# Nanobody substitutions against Gem-associated protein 2

The target is Gem-associated protein 2 from Drosophilinae.

Target sequence: MQHEPEDQTFQLQALEICEPDSSFDPQKPPESGEEYLMHMFYERKRCPAVVTKRSSKIRNNTGNTTLEMLDNPELPPFKCLLPTPEWRDEQVKSFQAARSQVLVLRKELANNNYDQSGEPPLTSDQEKWKEFCRNQQPLLSTLLHLTQNDLELLLEMLSKWLQDPNTTVDLLHDVWLARWLYATLVCLHLPLEPHVFSTLRYIARTCIHLRNQLKEDEVQRAAPYNLLLTLTVQVFAQNDFKDYI

Starting nanobody, numbered sequentially along the chain: QVQLVESGGGLVQAGGSLRLACIASGRTFSDLDMAWFRQAPGKEREFVAAINQSGDSTYYGESVKGRFTISRDNAKNTVYLQMNRLKPEDTAVYFCAAGVLLILLLFQDGNYIFWGQGTQVTVSS

Structure prediction before any mutation:
């Protein structure tokens, strides 16, 4: 009788990025989320990092409490998987511009009636929401009609799906999850309540863990985790994670 | 309050050029990203081009890349679409749209909240 794969043996599939990918043209505008993620990594491929085996001894420096605040400290990432400062600044700039534009749109929508695109589930039914998120794009015409409470519940559900121990999550393969996480963070009203920061921190810990499952040569697959971690640190000021970007 | 009005459509021979303009009313033009979409009879609406609020980032659909150029003039509240080497397949109603380019959702029409009524472009063979 054949053996079933164990849960812990889930494979990171489909999105193993070959170097070089001869079909990738950095001058071509991206037409999909995967193509956009490839563009996000283009500059990093030209800034080679020294790739070393992971240092298993993160805790040798106790002067910085950032790493000590993690429940179960992760091993240090391969340096080649970390984003450059220039890439981080570009992502922060794009995200902050989007948030500012959302404020403008909310004022316009409040003054005018505009049709909502698609009807999201009206309940906290997580399975209906998961099916909706898997099959629908996180459109601003949908998200801007959600209340802050709805957006916070959505962020919590997205965090749970990211952390699902029974499924190997790969955000380049599960692009819908990365898209929904990003768009939800753009749409959250300020100021954030403490429980929303707690959800962000769980997302960050999960992103660190998932990025640490990547091989040294899977640099492009780190992009969605690097994006979410960069936003968590540089936009949402969760500086105890800054050593992981 | 935000209204978008397209102009510059018309009939042109294959290989020719047209320049579309979209003029926005209201004070929010310079705060928003702009796009062009098109819809041929019996087909779904197709992304054509987008430009961010500052004009320093542009994006194009595969079928128009290299032939079309999007630009904006924030002082005039206007976005343009220069269409060169036109083909019969470019025949469509062209719509101007305003919204937000999200990093992972670049081509999604639901991120464009304000829409013009469209201008007809017809390319004869």

None of these binders has been made or assayed; all structures and binding effects are predictions.

## 1. L32A/L104V/L105Y

The L32A/L104V/L105Y candidate is predicted to be far less able to bind than the starting nanobody, our initial template. In the template, binder Leu32 in CDR1 rests on target Leu105. In CDR3, binder Leu104 meets target Leu37, Ala178 and Arg179, hydrogen bonding through its backbone to the arginine, while binder Leu105 lies against target Gln137, Pro138 and Arg179. The candidate cannot be placed reliably, and we cannot blame any one substitution.

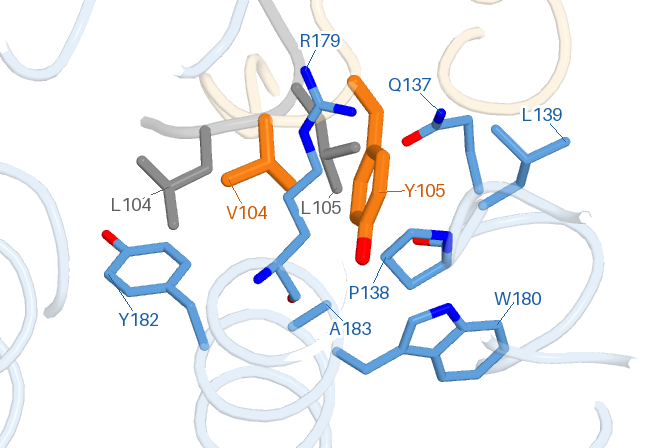
L105Y and L104V laid onto the earlier pose, with old side chains gray, new ones orange and target residues, including Gln137 and Arg179, blue. Each close-up shows one of several predicted models, with close polar atoms joined by dashes; the text follows the consensus of the predictions, so the two can differ.

## 2. N111R

In predicted binding, N111R falls far short of the template. Binder Asn111 in CDR3 hydrogen bonds to the backbone of target Leu140, and with arginine no convincing complex emerges. A long, charged side chain probably fits poorly where a short amide approaches the target's main chain.

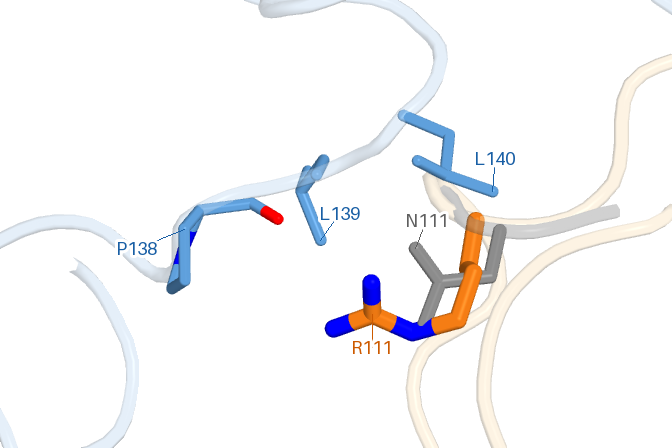
N111R overlaid on the earlier pose beside target Pro138, Leu139 and Leu140.

## 3. F107D

After F107D, the binder is expected to hold the target more tightly than the template does. Binder Phe107 in CDR3 leans on target Glu31, whereas the aspartate sits against target Ser32. A small, hydrophilic residue plausibly suits this polar stretch better than an aromatic ring. The gain comes even though binder Asn111 loses its hydrogen bond, suggesting that N111R suffers from more than the loss of that bond. This candidate becomes the template.

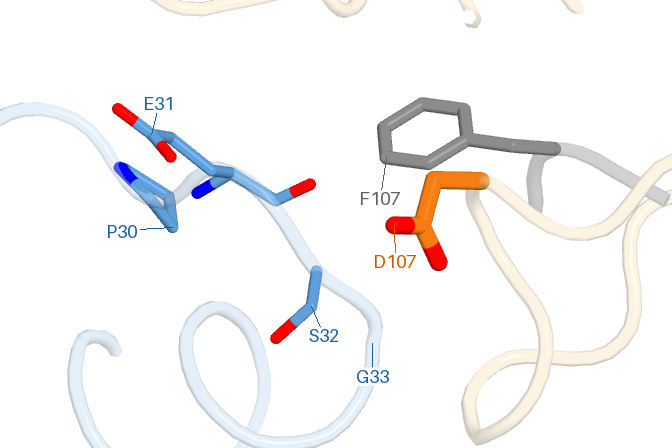
F107D beside target Pro30, Glu31, Ser32 and Gly33.

## 4. V100A/I103L/L104G

V100A/I103L/L104G, all in CDR3, seems to help binding in the prediction. Binder Val100 touches target Ala98, Gln101, Leu105 and Leu140, of which alanine keeps only Gln101. Binder residue 103 retains target Tyr182 and trades Tyr36 for Arg179. Binder Gly104 only grazes target Tyr36, giving up the leucine's packing and its backbone hydrogen bond to target Arg179.

The nanobody also repositions. Its Leu32 reaches target Val104, its Gly110 gains backbone hydrogen bonding to target Ser141, and its Asn111 recovers the bond to target Leu140. Meanwhile, framework Tyr59, Glu62 and Lys65 stop packing against target Tyr36, Glu31 and Pro29. A less bulky loop may seat better, although no substitution can be credited individually. All three enter the template.

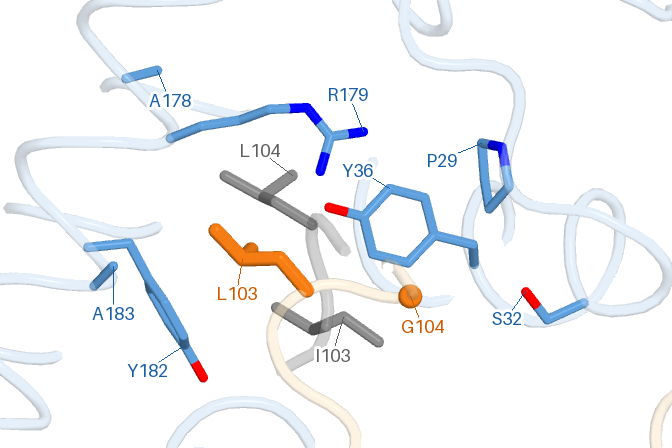
I103L and L104G with target residues including Tyr36, Arg179 and Tyr182.

## 5. L32F/G99R/F114G

L32F/G99R/F114G appears highly detrimental to modelled binding. In the template, binder Leu32 contacts target Val104 and Leu105, binder Gly99 in CDR3 brushes target Gln101 and Leu105, and binder Phe114 covers target Leu105, Glu108, Leu109 and Tyr114. The candidate has no dependable bound arrangement. Crowding this helix and removing its aromatic cover could each hurt, but their effects cannot be separated here.

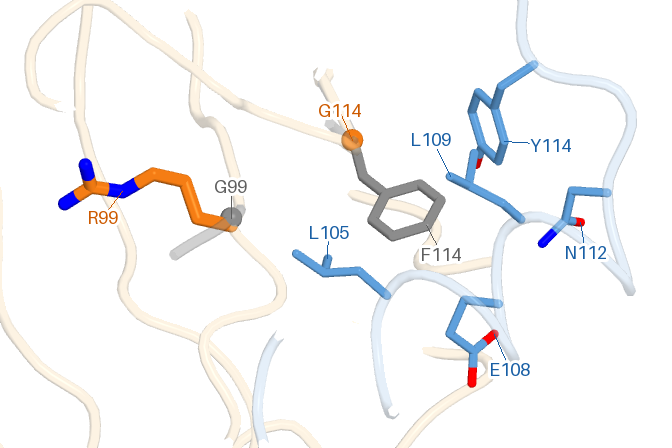
F114G and G99R superposed on the earlier pose near target Leu105, Glu108, Leu109 and Tyr114.

## 6. G104L

Computed against the template, G104L is flat for binding. Where binder Gly104 skims target Tyr36, the restored leucine packs against target Pro30 and Tyr36 and forms a main-chain hydrogen bond with target Gly33. Elsewhere, binder Gly110 loses some hydrogen bonding to target Ser141, and binder Ile113 leaves target Leu140. The gains and losses may cancel, and the template keeps glycine.

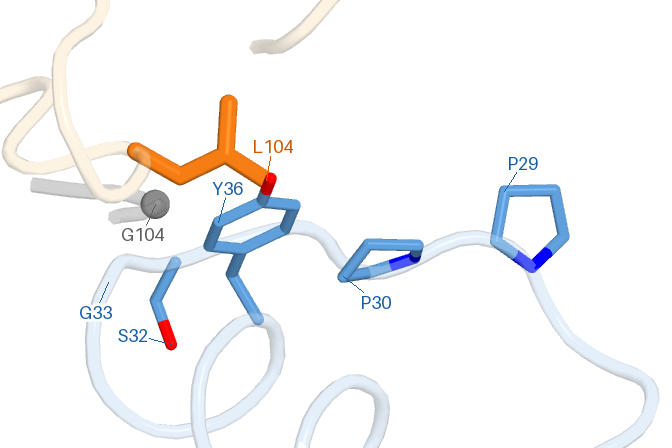
G104L near target Pro30, Gly33 and Tyr36.

## 7. D109Q

D109Q is predicted to leave the binder about as able to bind as the template. Neither aspartate nor glutamine at this CDR3 position makes a lasting contact with the target, which probably explains why removing the charge matters so little. The aspartate stays.

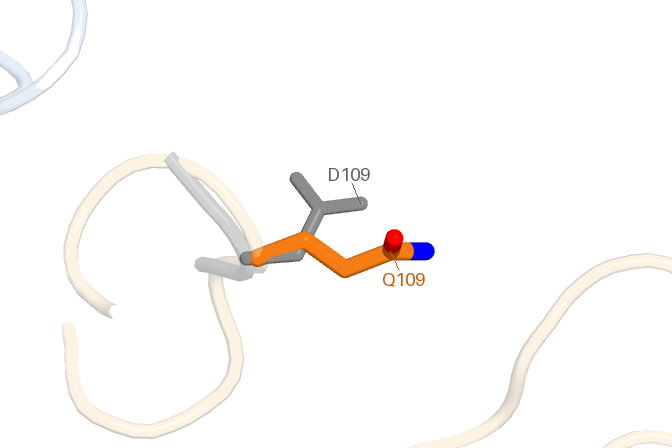
D109Q, with no target residue near enough to be drawn.

## 8. I113L

The modelled binding of I113L parallels that of the template. Binder Ile113 in CDR3 nestles among target Leu105, Leu109, Leu140 and Leu144. With leucine the pose adjusts, keeping target Leu105 and Leu109 and exchanging the others for Ser141. This hydrophobic patch apparently accepts either isomer, and the template retains isoleucine.

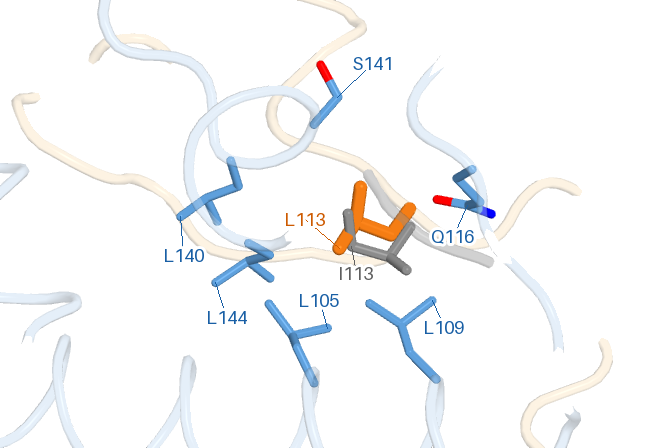
I113L among target Leu105, Leu109, Leu140, Ser141 and Leu144.

## 9. D107Y

After D107Y, the binder is predicted to grip the target more loosely than the template does. Binder Asp107 has no persistent target contact in this template, while tyrosine reaches target Pro29, Pro30 and Tyr36. The nanobody moves, and although its Ile113 gains target Ser141, its Thr28 loses target Glu108 and its Leu103 loses target Arg179.

Both aromatics tried at binder position 107 fare worse than aspartate, which stays. A ring here may win local packing at the expense of the overall fit.

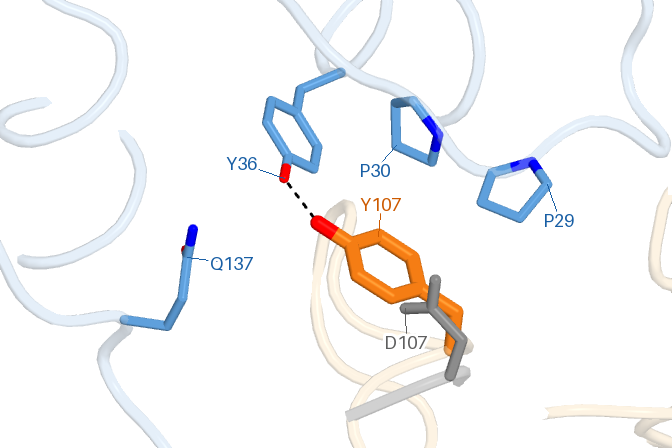
D107Y with target Pro29, Pro30, Tyr36 and Gln137.

## 10. G110W

G110W seems to hurt predicted binding severely. Binder Gly110 in CDR3 hydrogen bonds with target Ser141, main chain to main chain, and the tryptophan candidate finds no trustworthy placement. So close an approach probably leaves no room for an indole, and it may also need a backbone conformation that glycine adopts easily.

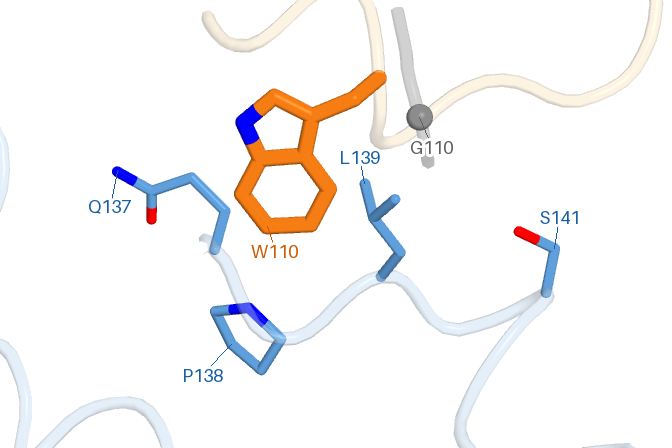
G110W beside target Gln137, Pro138, Leu139 and Ser141.

## 11. L103Y

L103Y appears detrimental to computed binding. Binder Leu103 lies against target Arg179 and Tyr182. Tyrosine keeps both and adds target Leu37, Met40 and Ala178 as the pose changes. The contacts alone do not explain the setback, though a rigid ring with a polar hydroxyl may sit less comfortably between these helices. Leucine remains in the template.

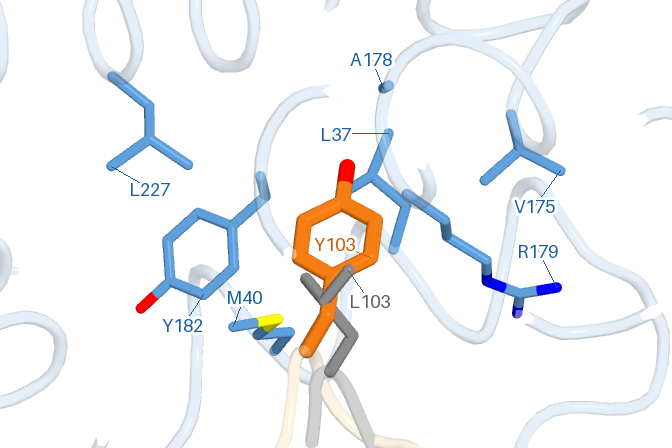
L103Y amid target Leu37, Met40, Ala178, Arg179 and Tyr182.

## 12. L101G

Compared with the template, the computed effect of L101G on binding is positive. Binder Leu101 in CDR3 makes only glancing contact with target Gln101, and glycine has no stable partner. Binder Gly110 loses some hydrogen bonding to target Ser141, though the link between their backbones survives, and binder Ile113 parts from target Leu140.

These changes do not account for the gain. Perhaps glycine lets the loop relax while removing a hydrophobic side chain that does little at the interface. L101G joins the template.

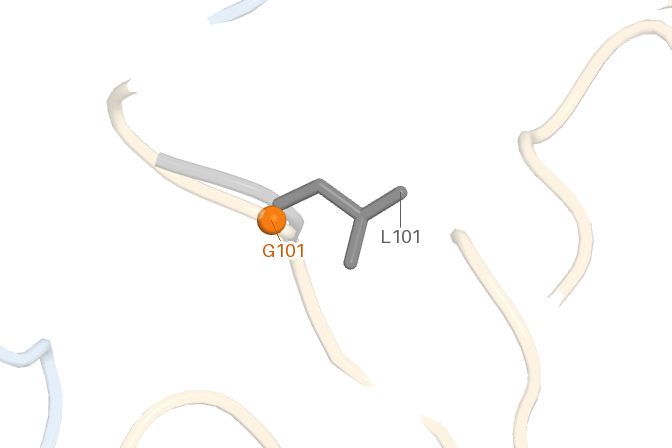
L101G, with no target residue within drawing distance.

## 13. L32K/L105I/D107L

L32K/L105I/D107L is expected to leave the binder far less able to bind than the template. Before the change, binder Leu32 sits on target Val104 and Leu105, binder Leu105 meets target Gln137, and binder Asp107 has no regular partner. Afterwards there is no credible complex to inspect.

A lysine against that hydrophobic surface is a reasonable suspect. Every candidate replacing binder Leu32 does badly, but each carries other substitutions, so its role is never isolated.

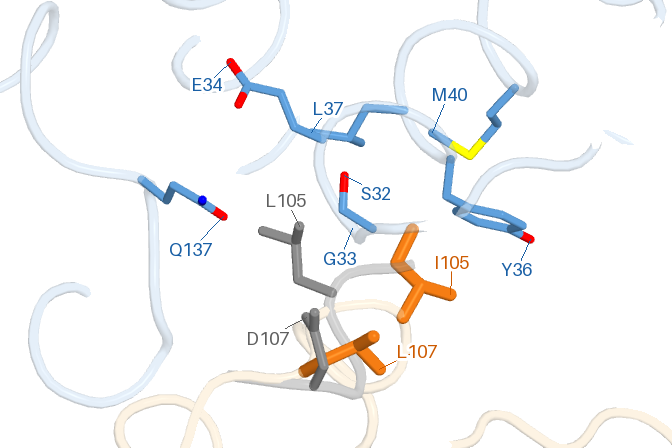
L105I and D107L laid onto the earlier pose, with target Ser32, Tyr36, Leu37 and Gln137.

## 14. L102G

In predicted binding, L102G greatly underperforms the template. Binder Leu102 in CDR3 presses against target Leu140, whereas glycine only brushes target Ala98, Gln101 and Tyr182. The pose rearranges, and binder Leu103 abandons target Arg179 for Leu140, Ala183 and Val186. The neighbor seems to slide toward the vacated hydrophobic site without making up for the missing leucine.

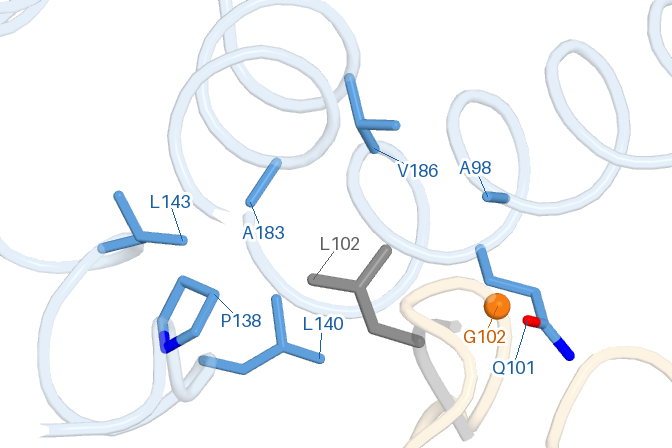
L102G with target Ala98, Gln101, Leu140, Ala183 and Val186.

## What the predictions favor

The best design is candidate 12, carrying V100A/L101G/I103L/L104G/F107D. It is predicted to bind far better than the starting nanobody, and its interface is modelled with confidence.

Final sequence: QVQLVESGGGLVQAGGSLRLACIASGRTFSDLDMAWFRQAPGKEREFVAAINQSGDSTYYGESVKGRFTISRDNAKNTVYLQMNRLKPEDTAVYFCAAGAGLLGLLDQDGNYIFWGQGTQVTVSS

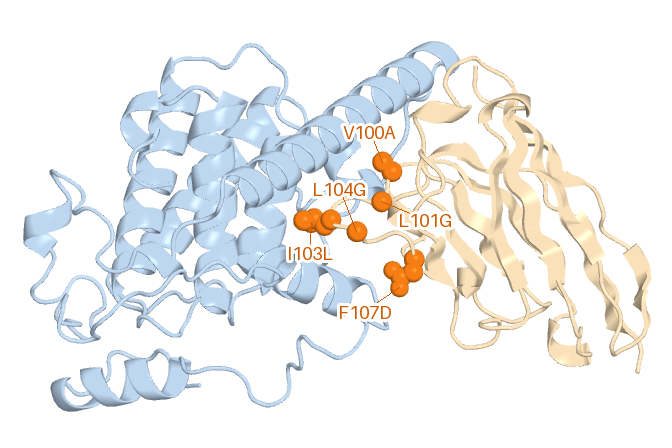
The final complex, with the target pale blue, the binder pale orange and side chains that differ from the start as orange spheres.

The predictions favor hydrophobic cover for the target helix bearing Val104, Leu105 and Leu109, supplied by binder Leu32, Ile113 and Phe114, with leucine serving about equally at 113. They also favor binder Leu102 against target Leu140, and leucine over tyrosine at binder position 103, among target Leu37, Met40, Arg179 and Tyr182.

Compact residues provide the main polar contacts. The binder's Asp31 backbone and Asp33 hydrogen bond to target Gln101, while its Gly110 and Asn111 engage the backbones of target Ser141 and Leu140, respectively.

Around these anchors, the predictions prefer glycine at binder position 101 and aspartate at 107. Binder Ala100 and Gly104 are supported only as part of a combined change, and leucine at 104 or glutamine at 109 makes little difference. The changes to avoid in the binder are bulky replacements at 110 or 111, aromatics at 107 and loss of the side chain at 102. On this target, extra contacts alone are a poor guide to better predicted binding.